A lysine in a loop of the DUF5666 domain-containing protein from Nitrospirota, our target, meets both acidic and oily side chains of the starting design, a helical minibinder of 94 residues. The structures and binding effects described here are computed, and none has been measured in an experiment.

Target sequence: MVSRLLLLTCFLISTTASAQDGGRHVLGTVTAIDEKHIEVRTPKGAAVSVKLTKQARFKDKDNPRSTEPPAVGDRVIIEATKENKILIAREVHYSSAAKKALLAAP

Starting design: NKIRKRMKRFLRRRKKKFVKIYKKNPKAMLVLNSLFTEMITAVEKGEIFDIMLTMMEFEDFLQAAKEQGLITKADRKAFKAFLKRFRRLFRRLQ

That lysine is target K61. The binder's third helix lies across it and the neighbouring strands, and both the second and third helices meet a target helix containing K99 and L103. Each round changes the best design so far and is compared with it. Substitutions are always in the binder.

Round 1 makes R91K in the fourth helix, where the arginine rests against target C10. Predicted binding is about the same. The lysine finds no steady partner, which suggests that the contact with C10 contributes little.

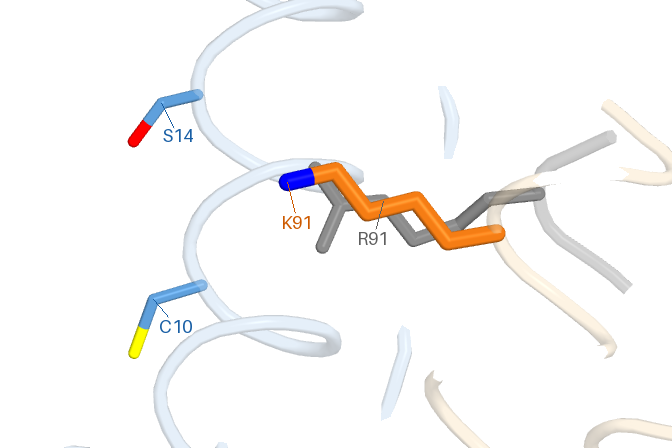
R91K beside target C10 and S14, with the old side chain in gray, the new one in orange and target residues in blue. Only one of the repeated predictions is pictured each time, with dashes for its possible hydrogen bonds; some don't hold up in repeat predictions, and the text doesn't count them.

Round 2 tries F49Y in the third helix. The phenylalanine lies on the target's strands, against H25, I77, E79 and H93. The variant is predicted to bind about as well as before. Its new hydroxyl allows hydrogen bonds to target H25 and E79, but these may only repay the cost of taking polar groups out of water.

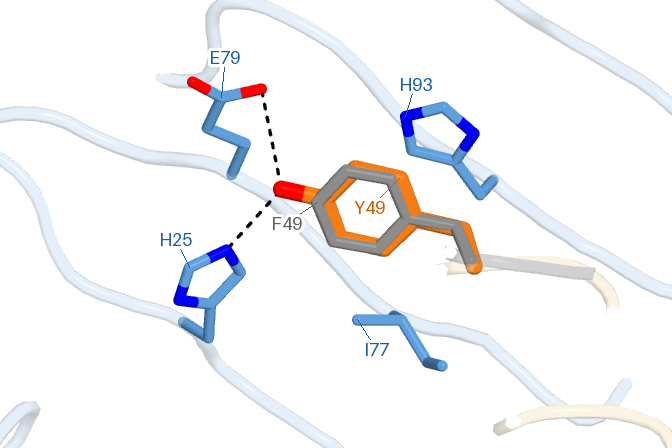
F49Y with target H25, I77, E79 and H93.

Round 3 combines K27R, Q68K and K80E. K27, in the second helix, hydrogen bonds to the backbone of target P106. Q68, in the third, lies against target L103 and bonds to its backbone, while K80, in the fourth, grazes target S3. The prediction hardly moves. R27 bonds to the backbone of target A105 instead, K68 keeps the bond to L103, and E80 remains peripheral. One hydrogen bond donor seems able to stand in for another here.

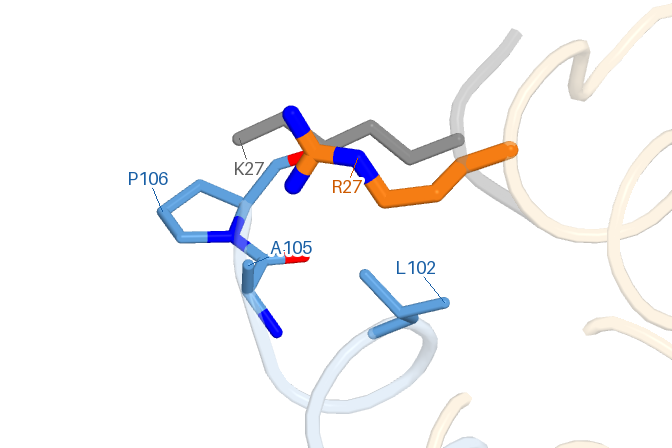
K27R near target L102, A105 and P106.

In round 4 the substitution is L53E. This third-helix leucine nestles among target K61, R75, V76, I77, H93 and Y94. The design is predicted to bind far worse, and no reliable bound arrangement emerges. Despite the positive residues nearby, burying a carboxylate here probably costs more than any charge pairing returns.

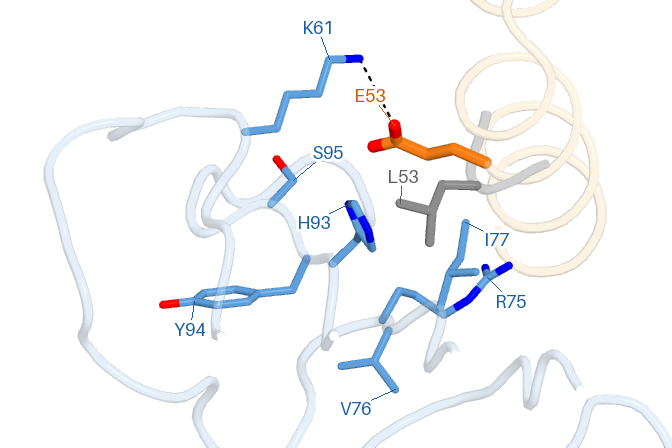
L53E among target K61, R75, V76, I77, H93, Y94 and S95.

Round 5 takes Q68K alone, replacing the glutamine that bonds to the backbone of target L103. Binding is predicted to be essentially unchanged. This time the lysine only brushes target A105, so the original bond appears dispensable.

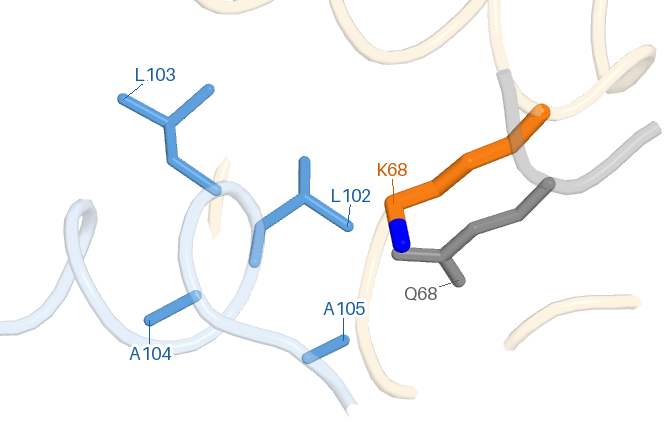
Q68K beside target L102, L103, A104 and A105.

Round 6 introduces D50W, at a third-helix aspartate that leans on target K61. This variant is predicted to bind worse. The tryptophan still touches K61 but gains no other partner. The contacts do not explain the loss, though a large oily ring may be a poor match for this polar spot.

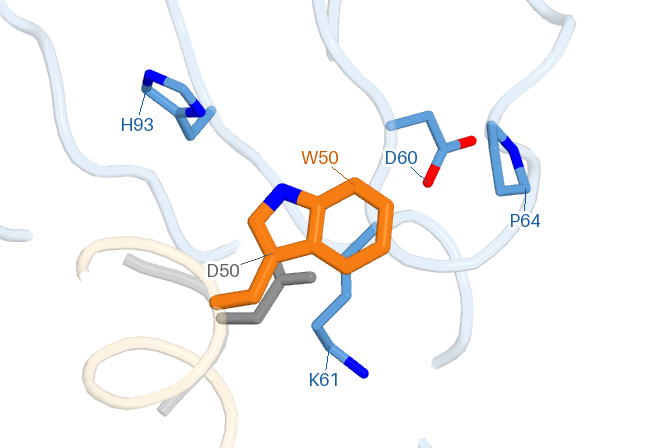
D50W with target D60, K61, P64 and H93.

Round 7 joins M52Q to Q68K and K80E. M52, in the third helix, touches target F11 and I77, while Q68 meets target L103 and K80 grazes target S3. No real change in binding is predicted. Q52 keeps I77 but not F11, K68 bonds to the backbone of target L103 and A105, and E80 has no lasting contact. The methionine's reach to F11 seems unnecessary.

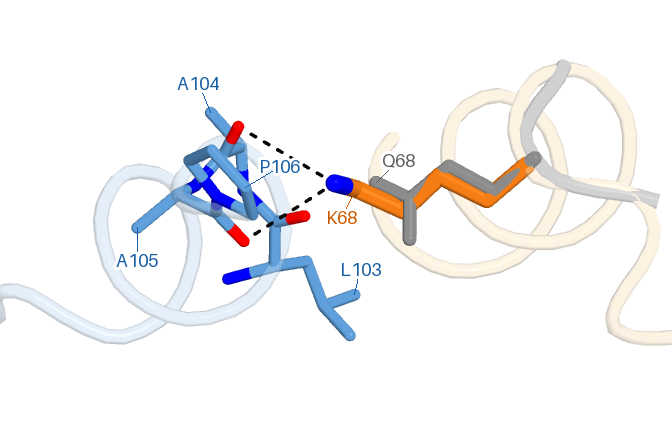
Q68K next to target L103, A104, A105 and P106.

Round 8 makes A64I, where a small third-helix alanine touches target L103. The design is predicted to bind better, and it becomes the best design so far. The isoleucine reaches target K100 and A104 as well as L103. It probably fills space that the alanine leaves empty, covering more nonpolar surface on the target helix.

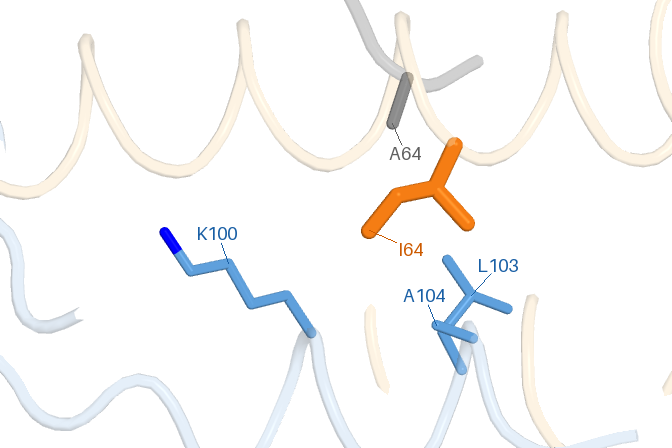
A64I against target K100, L103 and A104.

Round 9 tests K27R on this new background, where the lysine lies against target L102 and bonds to the backbone of A105. Predicted binding stays level. Arginine keeps both contacts and adds a backbone bond to target P106, but an extra bond at the end of the chain, probably exposed to water, may be worth little.

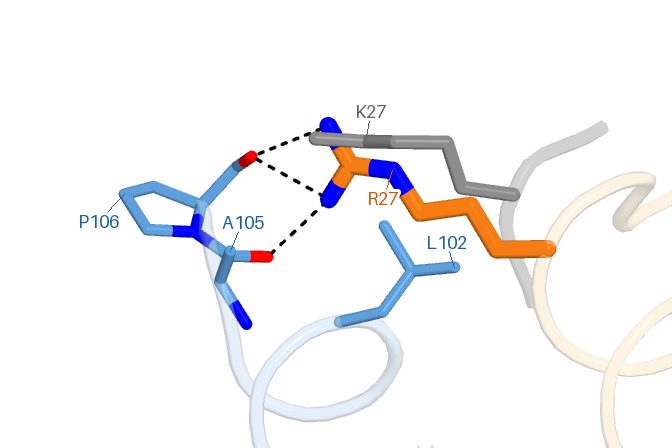
K27R with target L102, A105 and P106.

Round 10 brings A28T, in the second helix, at an alanine that only skims target L103. The variant is predicted to bind far worse. Threonine makes the same faint contact, yet the binder shifts on the target. Direct contacts offer no explanation; the branched side chain may disturb the binder's own helices.

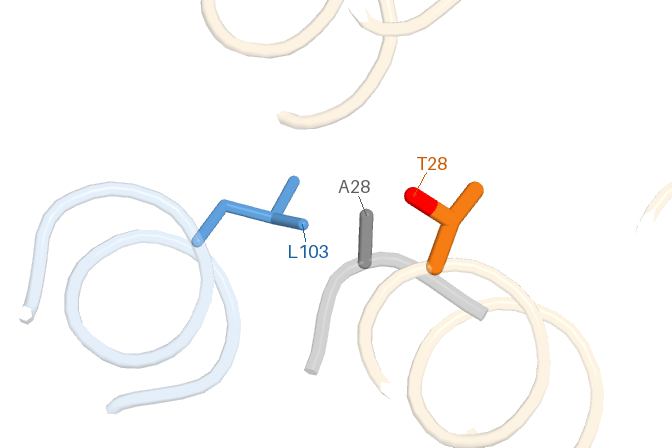
A28T near target L103.

Round 11 changes the third helix with F49Y, T54W and F61I. F49 covers target H25, I77, E79 and H93, T54 grazes target K61, and binder F61 rests on target L103. Together the substitutions are predicted to bind worse. Y49 again bonds to H25 and E79, W54 adds no real contact, and I61 touches target K99 and L103, while binder V31 loses K99. F49Y alone was neutral earlier, but the effects of the other two cannot be separated.

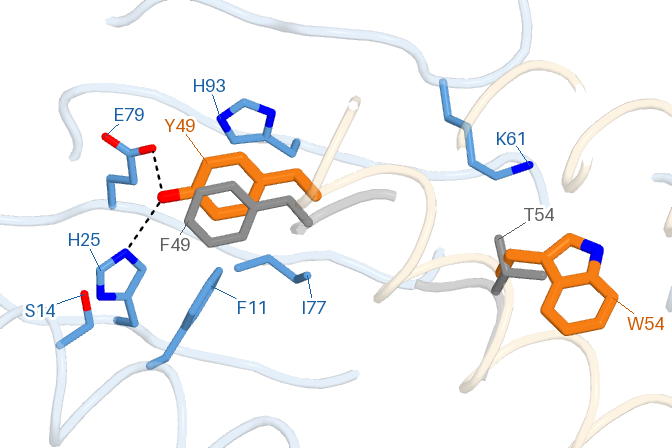
F49Y and T54W with target F11, S14, H25, K61, I77, E79 and H93.

Round 12 combines E38D, F49I and E57Y. E38, in the second helix, and E57, in the third, each form salt bridges with target K61 and K99, though both lie near the like-charged target D62. F49 sits on the strands around target H25 and I77. The result is predicted to bind far worse. The shorter D38 bridges only to K61, I49 loses target E79, and Y57 trades its salt bridges for contacts including target R75, S95 and L102. The binder moves, and its V31 and L35 leave target K99. Weakened charge pairing is a plausible cause, but no single substitution can be blamed.

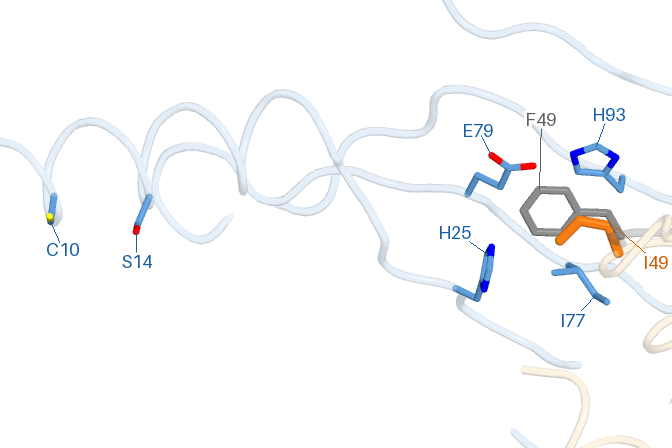
F49I with target C10, S14, H25, I77, E79 and H93.

Round 13 tries L53W, replacing the leucine seated between target K61 and the strand residues R75, V76, I77, H93 and Y94. Once again the design is predicted to bind far worse. Tryptophan loses V76 and H93 and picks up target S95, and the displaced binder loses second-helix contacts with target K99 and L102. Taken with L53E, this suggests a pocket that selects for size as well as oiliness.

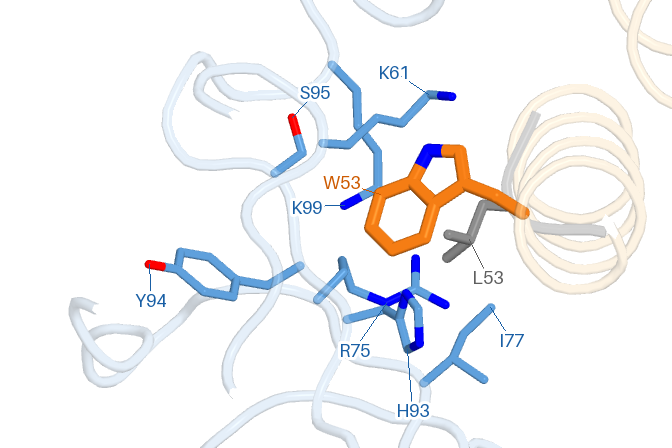
L53W among target K61, R75, I77, H93, Y94, S95 and K99.

Round 14 makes D50N, M52Q and A65V, all in the third helix. D50 touches target K61, M52 touches target I77, and A65 has no steady partner. This combination is predicted to bind better, and all three substitutions join A64I in the best design so far. N50 and Q52 keep the same partners, V65 just reaches target L103, and the binder settles into a different position. That reseating may matter, but the contacts do not show which substitution helps.

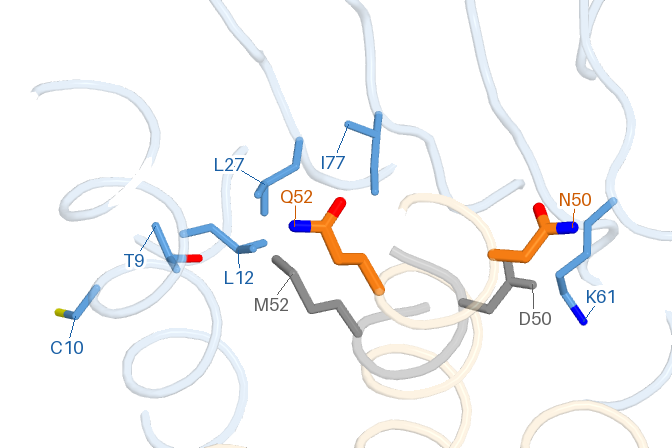
M52Q and D50N with target T9, C10, L12, L27, K61 and I77.

Round 15 returns to K27R. The lysine now lies against target L102 and bonds to the backbone of A105 and P106. The variant is predicted to bind neither better nor worse. Arginine adds a bond to the backbone of L102, so either long, positive side chain seems to serve.

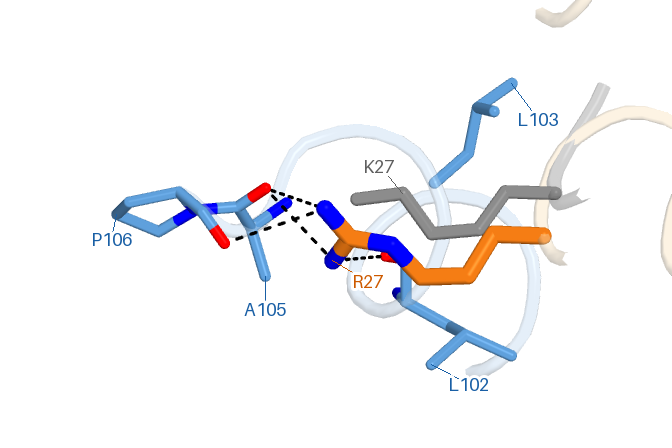
K27R beside target L102, L103, A105 and P106.

Round 16 repeats L53E, with the leucine still enclosed by target K61, R75, V76, I77, H93 and Y94. It is predicted to bind far worse here too, with no dependable placement on the target. The substitutions carried forward apparently cannot make up for a charge in this pocket.

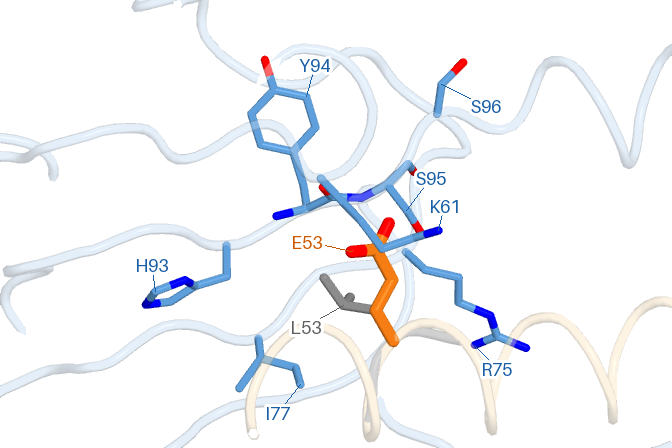
L53E, laid onto the earlier design's pose, with target K61, R75, I77, H93, Y94, S95 and S96.

Round 17 makes K27W, at the lysine that meets target L102, A105 and P106. Predicted binding is far worse. Tryptophan bonds to the backbone of L102 and A105 and presses on target L103, A105 and P106, but the binder shifts. Its V31 and L35 lose target K99, and its M56 loses target I77. The rigid ring probably finds room at the expense of contacts elsewhere.

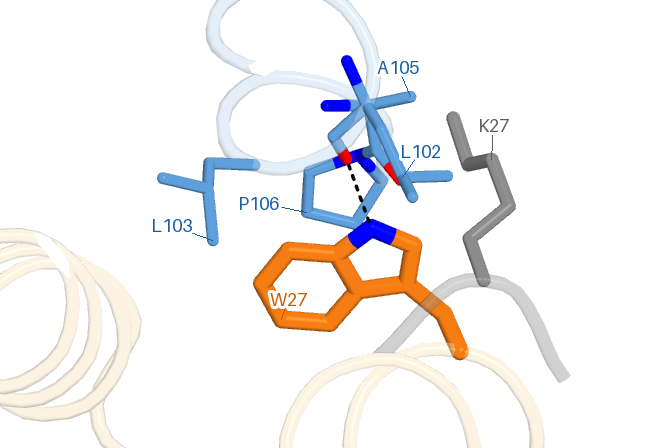
K27W with target L102, L103, A105 and P106.

Round 18 tries V31I, where the second-helix valine rests on target K99. The design is predicted to bind much as before. Isoleucine also reaches target L102 and L103, so there seems to be room for another carbon but little reward for it.

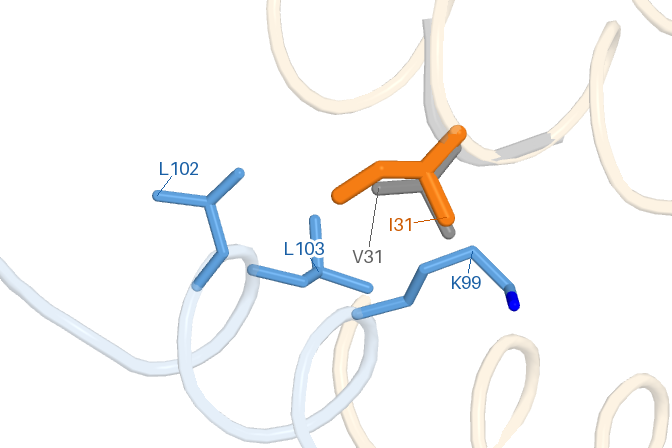
V31I against target K99, L102 and L103.

Round 19 combines K27R, L35Y and R91K. K27 holds the target's tail at L102, A105 and P106, L35 in the second helix rests on target K99, and R91 has no steady contact. The variant is predicted to bind far worse. R27 bonds to the backbone of L102 and A105, Y35 stays on K99, and K91 remains free, but binder E57 loses its salt bridge to K99. Crowding by the tyrosine is possible, since the other substitutions were each neutral alone, but L35Y is not tested by itself.

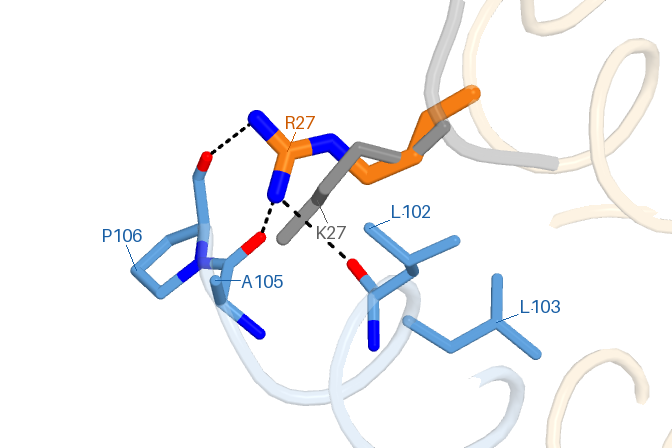
K27R near target L102, L103, A105 and P106.

The best design overall comes from round 14 and carries D50N, M52Q, A64I and A65V. It is predicted to bind far better than the starting design, and its interface is modelled with confidence.

Final design: NKIRKRMKRFLRRRKKKFVKIYKKNPKAMLVLNSLFTEMITAVEKGEIFNIQLTMMEFEDFLQIVKEQGLITKADRKAFKAFLKRFRRLFRRLQ

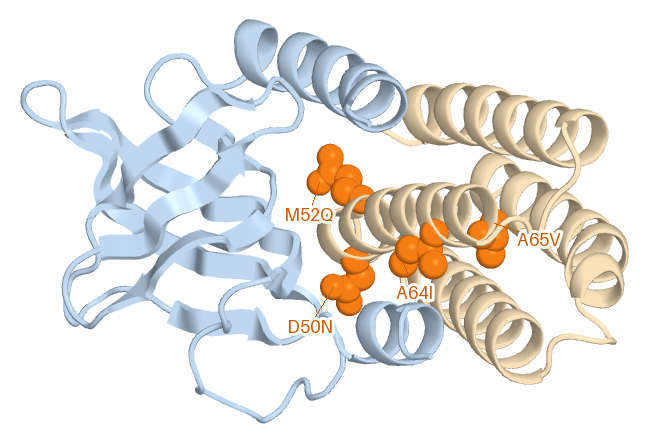
The whole final complex, with the target in pale blue, the binder in pale orange and the side chains that differ from the start as orange spheres.

For this target, the predictions favor a medium-sized oily side chain at binder position 53, where leucine fits the pocket beside target V76, I77 and H93 and neither glutamate nor tryptophan is tolerated. They favor isoleucine over alanine at 64, against target K100 and L103. Phenylalanine and tyrosine both suit 49, lysine and arginine both suit 27, and valine and isoleucine both suit 31. The best model also pairs binder E38 and E57 with target K61 and K99, and binder D60 with target R75 and K100, although these acids are not tested singly. N50, Q52 and V65 are supported only as a set.

The predictions argue against tryptophan at 27 or 50 and threonine at 28, and they counsel caution with combinations that disturb the contacts around target K99. Extra hydrogen bonds from 27, 49 or 68 bring no predicted gain. What the models favor most clearly is snug nonpolar packing that leaves the rest of the interface seated.